The binder, an antibody Fv, covered a largely helical face of an Acinetobacter lysozyme inhibitor of the LprI family, where charged side chains surround patches of hydrophobic surface. Nothing was tested at the bench: all structures and binding effects were computed.

Target: MLTVSQFTFADESKFTKQFSICMDNSRGTTSEMLDCMGIETKYQDTRLNKAYKEVMVTLTAECKSQLQQVQRAWIKYRDTNCNFYADSLATLNSANCFMEITASRVALLQIGI

Starting binder: VH: QVQLKQSGAELMKPGASVKISCKATGYTFTDYAMEWVKQRPGHGLEWIGEIIALLDMENYNEKFKGKATLTADTSSNTAYMQLSSLTSEDSAVYYCARGLGGAFSKGFFYGFGFWGQGTSVTVSS VL: DIQLTQSPASLSASVGETVTITCRASGNIKLRLAWYQQKQGKSPQLLVYNADRLADGVPSRFSGSGSGTQYSLKINSLQPEDFGNYYCQHENPNTPTFGGGTKLELK

Numbering runs sequentially along each chain, without an antibody numbering scheme. Residues marked heavy-chain or light-chain are the binder's, and all others are the target's. Each variant was made from the template, the best design up to that point.

## Variant 1

Aspartate went in place of heavy-chain Tyr32, which had hydrogen-bonded to Lys42, and isoleucine in place of heavy-chain Leu55, which lay against Tyr52, Gln71, Arg72 and Ile75. In predicted binding, this was neither a gain nor a loss. The aspartate formed a salt bridge with Lys42 and the isoleucine kept most of the packing, apparently an even trade.

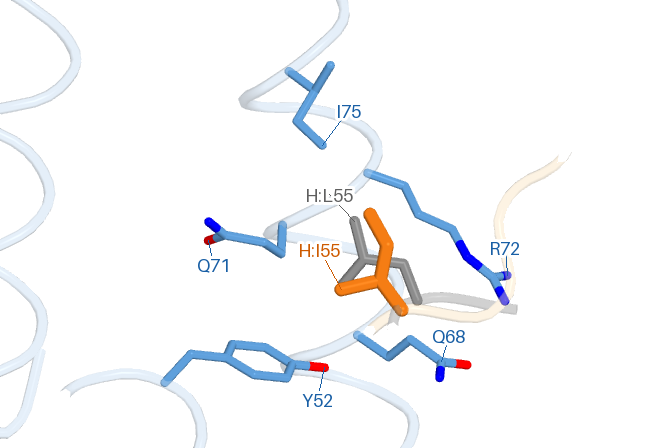
Isoleucine in place of heavy-chain Leu55 near Tyr52 and Arg72, with the old side chain gray, the new orange and target residues blue. Throughout, dashed lines are the polar contacts of just the one model drawn; a bond that most other predictions lack is treated as absent in the text.

## Variant 2

Aspartate was tried in place of heavy-chain Gly102, which grazed Lys42 and Asp45. Predicted affinity came out behind the template's. The aspartate made little contact, and heavy-chain Thr30 lost its hydrogen bond to Lys53. An acid beside Asp45 was probably unwelcome.

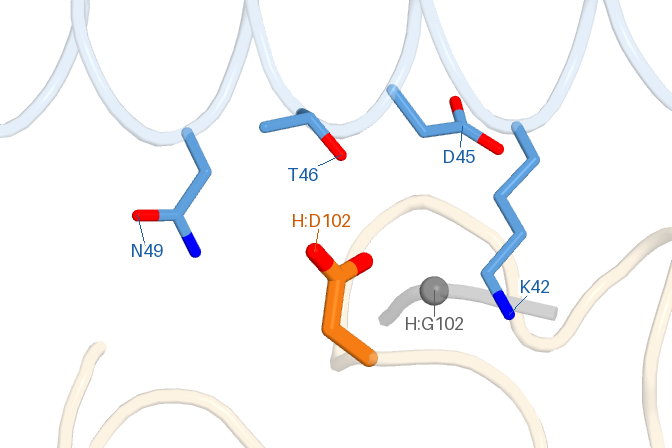
Aspartate in place of heavy-chain Gly102, near Asp45 and Asn49.

## Variant 3

Valine went in place of heavy-chain Phe108, which covered Met37, Gly38, Thr41, Ala95 and Phe98, and alanine in place of light-chain Tyr49, which brushed Asp35. The binder was predicted to bind much like the template. Valine reached only Gly38 and Ala95, and alanine nothing steadily, so these aromatic rings seemed dispensable.

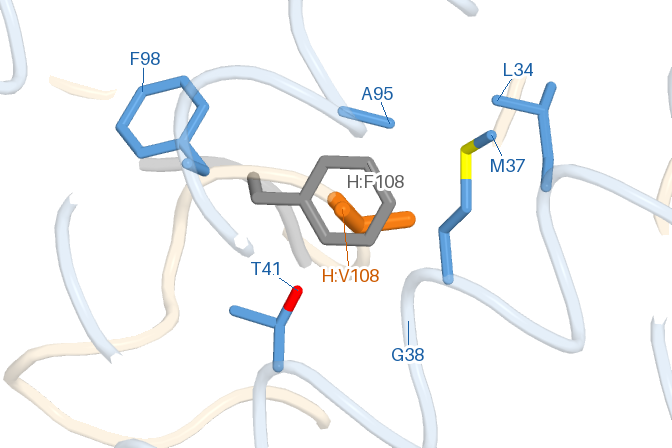
Valine in place of heavy-chain Phe108, near Gly38, Ala95 and Phe98.

## Variant 4

Arginine went in place of heavy-chain Tyr110, which had no steady contact, and histidine in place of light-chain Pro93, which barely reached Asn83. In the model, this looked like an improvement, and it became the template. Histidine packed against Asn83 and hydrogen-bonded to it, which proline's side chain cannot do. The arginine made no steady contact here, but neither substitution was tested alone.

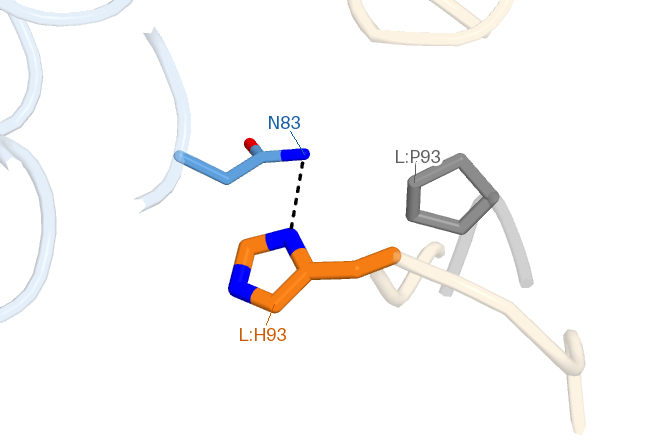
Histidine in place of light-chain Pro93, beside Asn83.

## Variant 5

Leucine was put in place of light-chain Lys30, which hydrogen-bonded to the Ala86 backbone and touched Asp87 and Thr91. The substitution preserved predicted affinity. Leucine rested on Ala86 and Leu89, perhaps offsetting the lost hydrogen bonds, including that from light-chain His93 to Asn83.

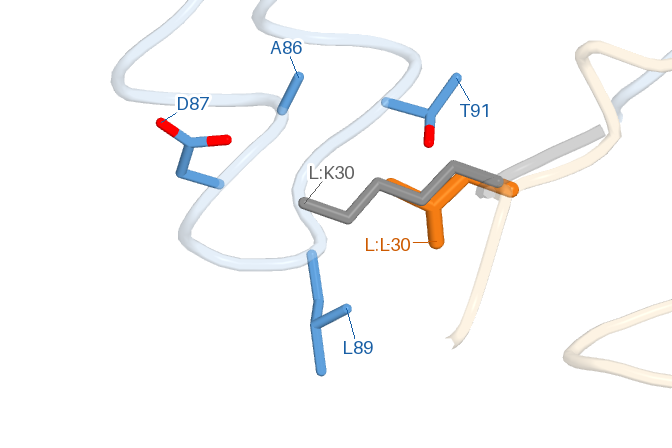
Leucine in place of light-chain Lys30, near Ala86 and Leu89.

## Variant 6

Leucine went in place of heavy-chain Ser105, hydrogen-bonded to Asp45, and methionine in place of heavy-chain Gly107, which grazed Phe98. Computed binding was left essentially unchanged. Leucine lost hold of Asp45 while methionine settled against Ser94 and Phe98, so loss and gain may have cancelled.

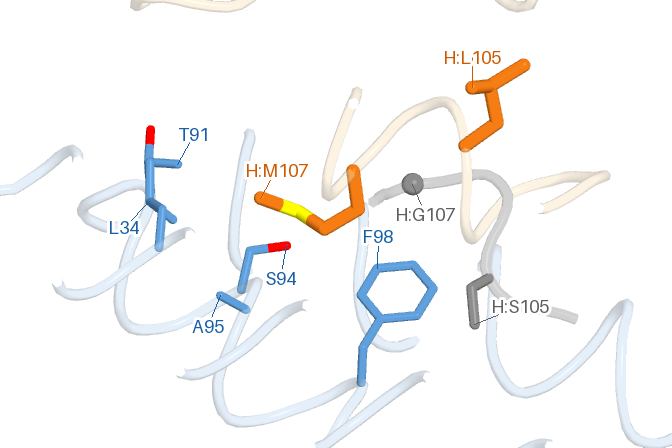
Leucine and methionine in place of heavy-chain Ser105 and Gly107, near Ser94 and Phe98, with the old binder laid onto the new pose.

## Variant 7

Leucine went in place of heavy-chain Met57, which lay along Arg72, Ile75 and Lys76, and arginine in place of heavy-chain Lys106, which brushed Asp79. Predicted binding neither rose nor fell. Leucine touched only Arg72 and the arginine nothing steadily, but a new salt bridge from heavy-chain Asp56 to Arg72 possibly compensated.

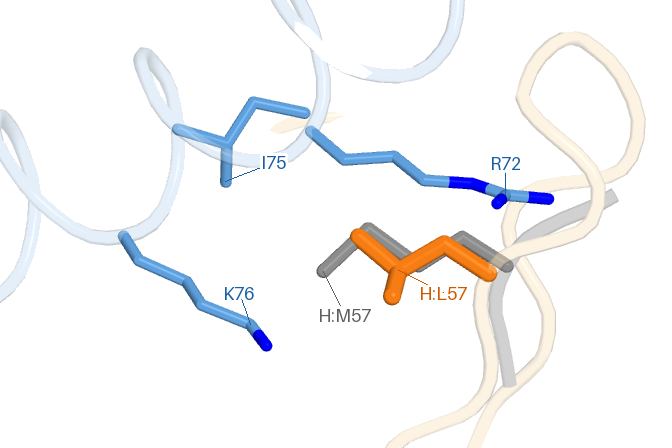
Leucine in place of heavy-chain Met57, near Arg72, Ile75 and Lys76.

## Variant 8

Isoleucine in place of heavy-chain Leu55 was now tried alone; the leucine contacted Tyr52, Gln71 and Ile75. Modelled affinity came out even with the template's. Isoleucine exchanged Ile75 for Arg72 and kept the backbone hydrogen bonds to Gln68 and Arg72, evidently a similar fit.

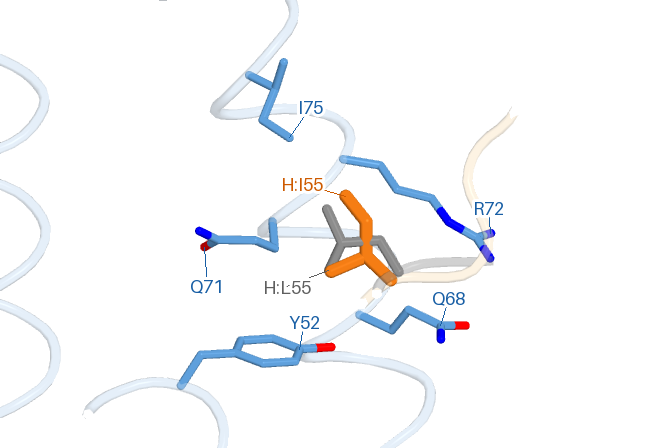
Isoleucine in place of heavy-chain Leu55, near Tyr52, Gln71 and Arg72.

## Variant 9

Valine was tried in place of the same heavy-chain Leu55, against Tyr52, Gln71 and Ile75. The result was a stronger predicted binder and the new template. Valine packed against the same residues as isoleucine and lost the Gln68 hydrogen bond, so the contacts did not explain the gain. Its smaller size may have eased the fit.

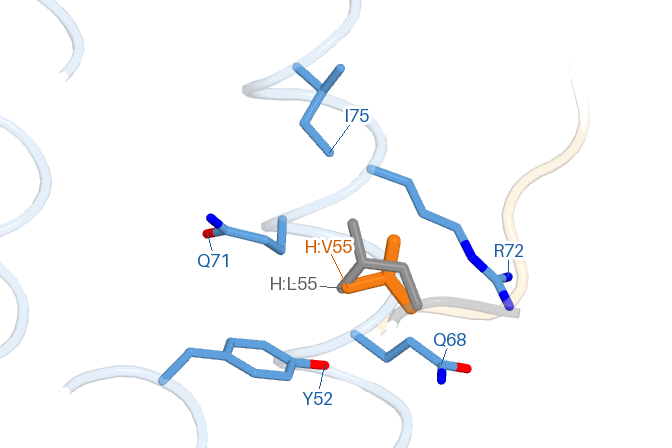
Valine in place of heavy-chain Leu55, near Tyr52, Gln71 and Arg72.

## Variant 10

Asparagine went in place of light-chain Arg32, which grazed Asn83 and Thr91, and histidine in place of light-chain Arg53, which formed salt bridges with Glu32 and Asp35. In the model, this looked like a large step backward. Asparagine found no steady partner, and histidine hydrogen-bonded to Asp35 but formed neither salt bridge. Lost charge pairing was the likely cause, though both substitutions may have contributed.

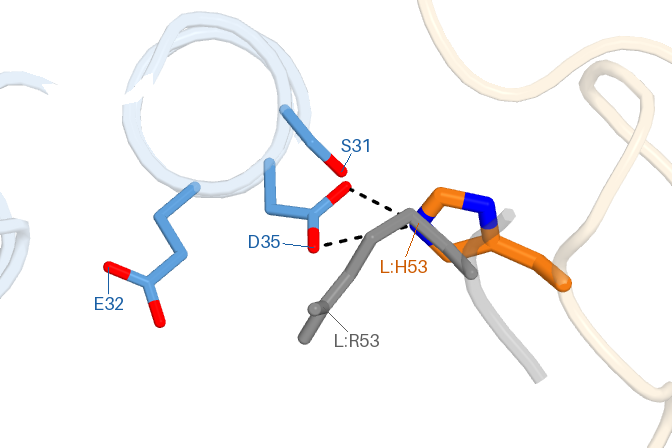
Histidine in place of light-chain Arg53, near Glu32 and Asp35.

## Variant 11

Histidine went in place of heavy-chain Ala103, which bonded to Asp45 through its backbone, and methionine in place of light-chain Tyr49, here hydrogen-bonded to Asp35. The pair boosted predicted affinity and was carried forward.

Histidine nestled among Leu48, Asn49, Tyr52, Trp74 and Ile75, taking over some packing from heavy-chain Phe104, and hydrogen-bonded to Asn49 and Gln71. Methionine only brushed Asp35. A ring with polar nitrogens suits such a mixed pocket and plausibly helped, although the two substitutions were never separated.

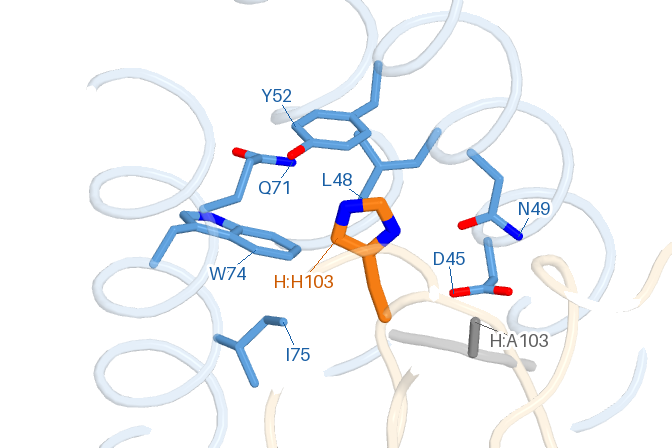
Histidine in place of heavy-chain Ala103, among Leu48, Asn49, Tyr52, Gln71, Trp74 and Ile75.

## Variant 12

Glutamate went in place of heavy-chain Gly102, whose backbone now bonded to Asp45, and threonine in place of light-chain Arg53, still paired with Glu32 and Asp35. Predicted binding was greatly weakened. The binder could not be placed reliably, so its contacts were unknown. An acid near Asp45 and the missing arginine both echoed earlier setbacks.

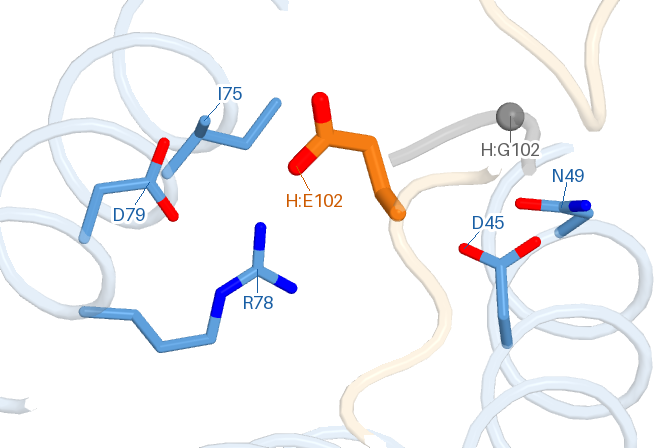
Glutamate in place of heavy-chain Gly102, near Asp45 and Asp79, with the variant laid onto the earlier design's pose.

## Variant 13

Methionine went in place of heavy-chain Phe109, which rested on Thr91 and Ala95, and aspartate in place of light-chain Arg32, which grazed Asn83, Ala86 and Thr91. In predicted binding, this was a step back from the template. Neither newcomer made steady contact, and bonds to Lys42 and Arg72 were lost elsewhere. Either the missing ring or the reversed charge could have been responsible.

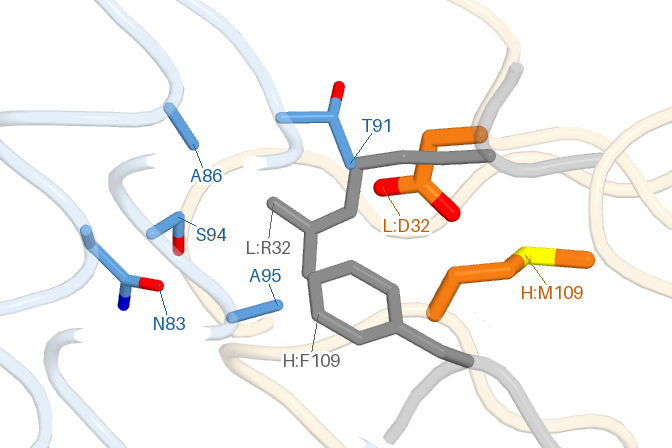
Methionine in place of heavy-chain Phe109 and aspartate in place of light-chain Arg32, near Asn83, Thr91 and Ala95.

## Variant 14

Valine went in place of heavy-chain Thr30, hydrogen-bonded to Lys53, and leucine in place of heavy-chain Phe104, which touched Thr41, Asp45, Arg78 and Phe98. Computed affinity came out level. Valine scarcely reached Lys53, while leucine kept Thr41 and Asp45 and added a backbone bond to Asp45, which apparently sufficed.

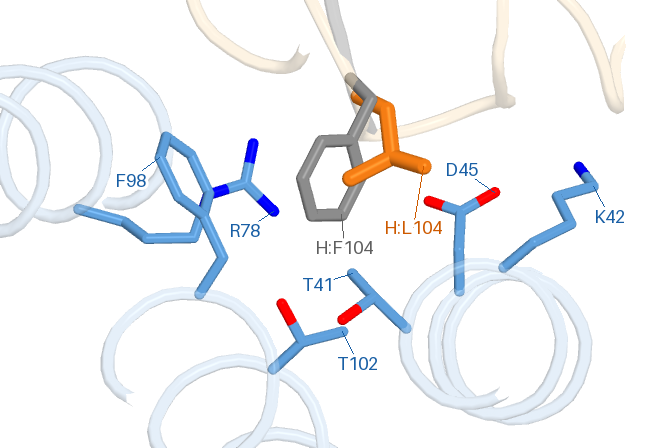
Leucine in place of heavy-chain Phe104, near Thr41, Asp45 and Phe98.

## Variant 15

Tryptophan was put in place of heavy-chain Asp56, which held Arg72 by a salt bridge and a backbone hydrogen bond. The variant was expected to bind like the template. Only the backbone bond survived, suggesting that the salt bridge added little.

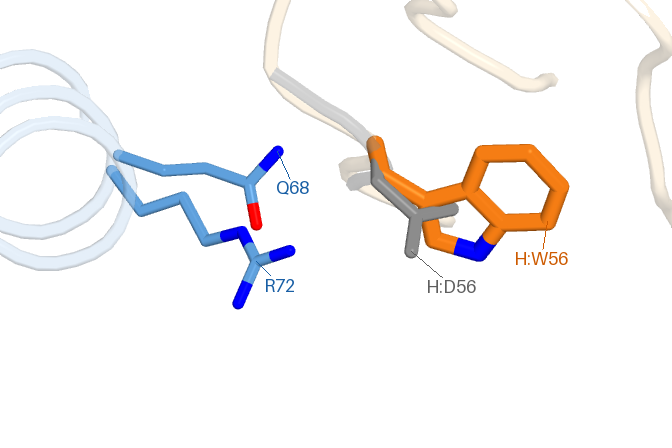
Tryptophan in place of heavy-chain Asp56, near Gln68 and Arg72.

## Variant 16

Glutamate went in place of heavy-chain Thr30, the partner of Lys53, with leucine again in place of heavy-chain Phe104, between Thr41, Asp45, Arg78 and Phe98. The prediction looked like a wash. Leucine behaved as before, and glutamate's new salt bridge to Lys53 brought no evident gain, perhaps because water competes well for exposed charges.

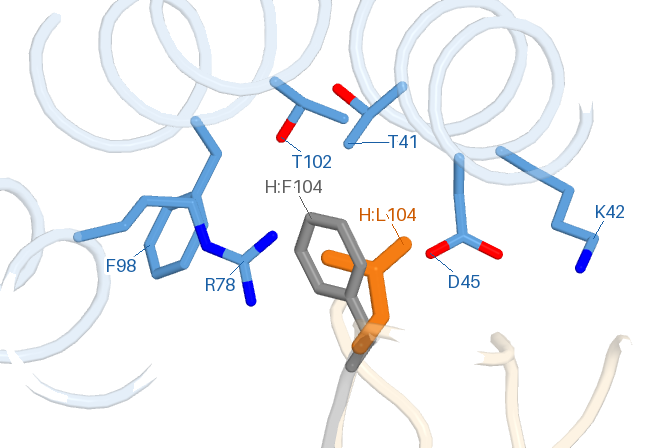
Leucine in place of heavy-chain Phe104, near Thr41, Asp45 and Arg78.

## Variant 17

Tryptophan was tried in place of heavy-chain Tyr32, which leaned on Lys42. The substitution left predicted affinity about where it was. The larger ring also touched only Lys42, apparently adding no useful surface.

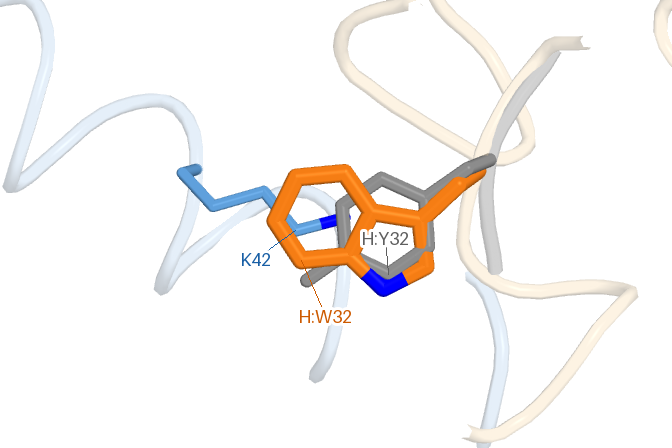
Tryptophan in place of heavy-chain Tyr32, beside Lys42.

## The resulting design

Variant 11 was the best overall, predicted to bind far better than the starting design, with a confidently modelled interface. It carried heavy-chain Val55, His103 and Arg110 and light-chain Met49 and His93.

Final binder: VH: QVQLKQSGAELMKPGASVKISCKATGYTFTDYAMEWVKQRPGHGLEWIGEIIALVDMENYNEKFKGKATLTADTSSNTAYMQLSSLTSEDSAVYYCARGLGGHFSKGFFRGFGFWGQGTSVTVSS VL: DIQLTQSPASLSASVGETVTITCRASGNIKLRLAWYQQKQGKSPQLLVMNADRLADGVPSRFSGSGSGTQYSLKINSLQPEDFGNYYCQHENHNTPTFGGGTKLELK

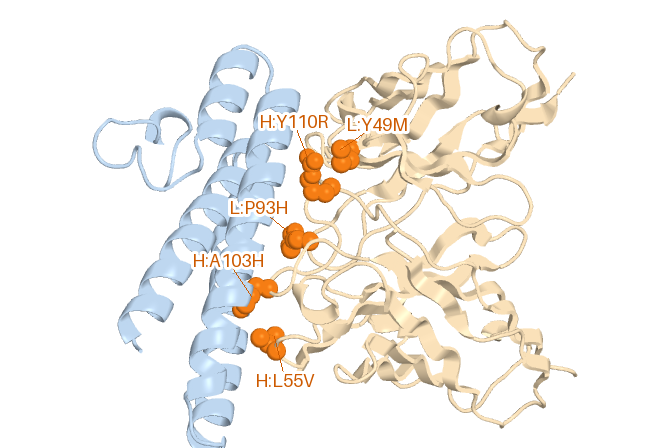
The whole final complex, with the target pale blue, the binder pale orange and side chains that differ from the start as orange spheres.

## What the target wants

The predictions favored a polar ring, heavy-chain His103, in the pocket around Asn49, Tyr52 and Ile75, and a compact hydrophobic side chain, heavy-chain Val55, against Tyr52 and Arg72. They favored positive charge at the acidic patch: light-chain Arg53 paired with Glu32 and Asp35, and heavy-chain Arg110 also reached Asp35 in the final model. Light-chain His93 suited Asn83. Of these, only the valine's benefit was isolated.

The models argued against acids in place of heavy-chain Gly102, beside Asp45. They also counselled keeping light-chain Arg32 and Arg53 and heavy-chain Phe109, although each was replaced only in paired substitutions. Heavy-chain positions 30, 32, 56, 57, 104 and 108 and light-chain position 30 tolerated the changes tried, and new salt bridges to Lys42 or Lys53 came with no predicted gain.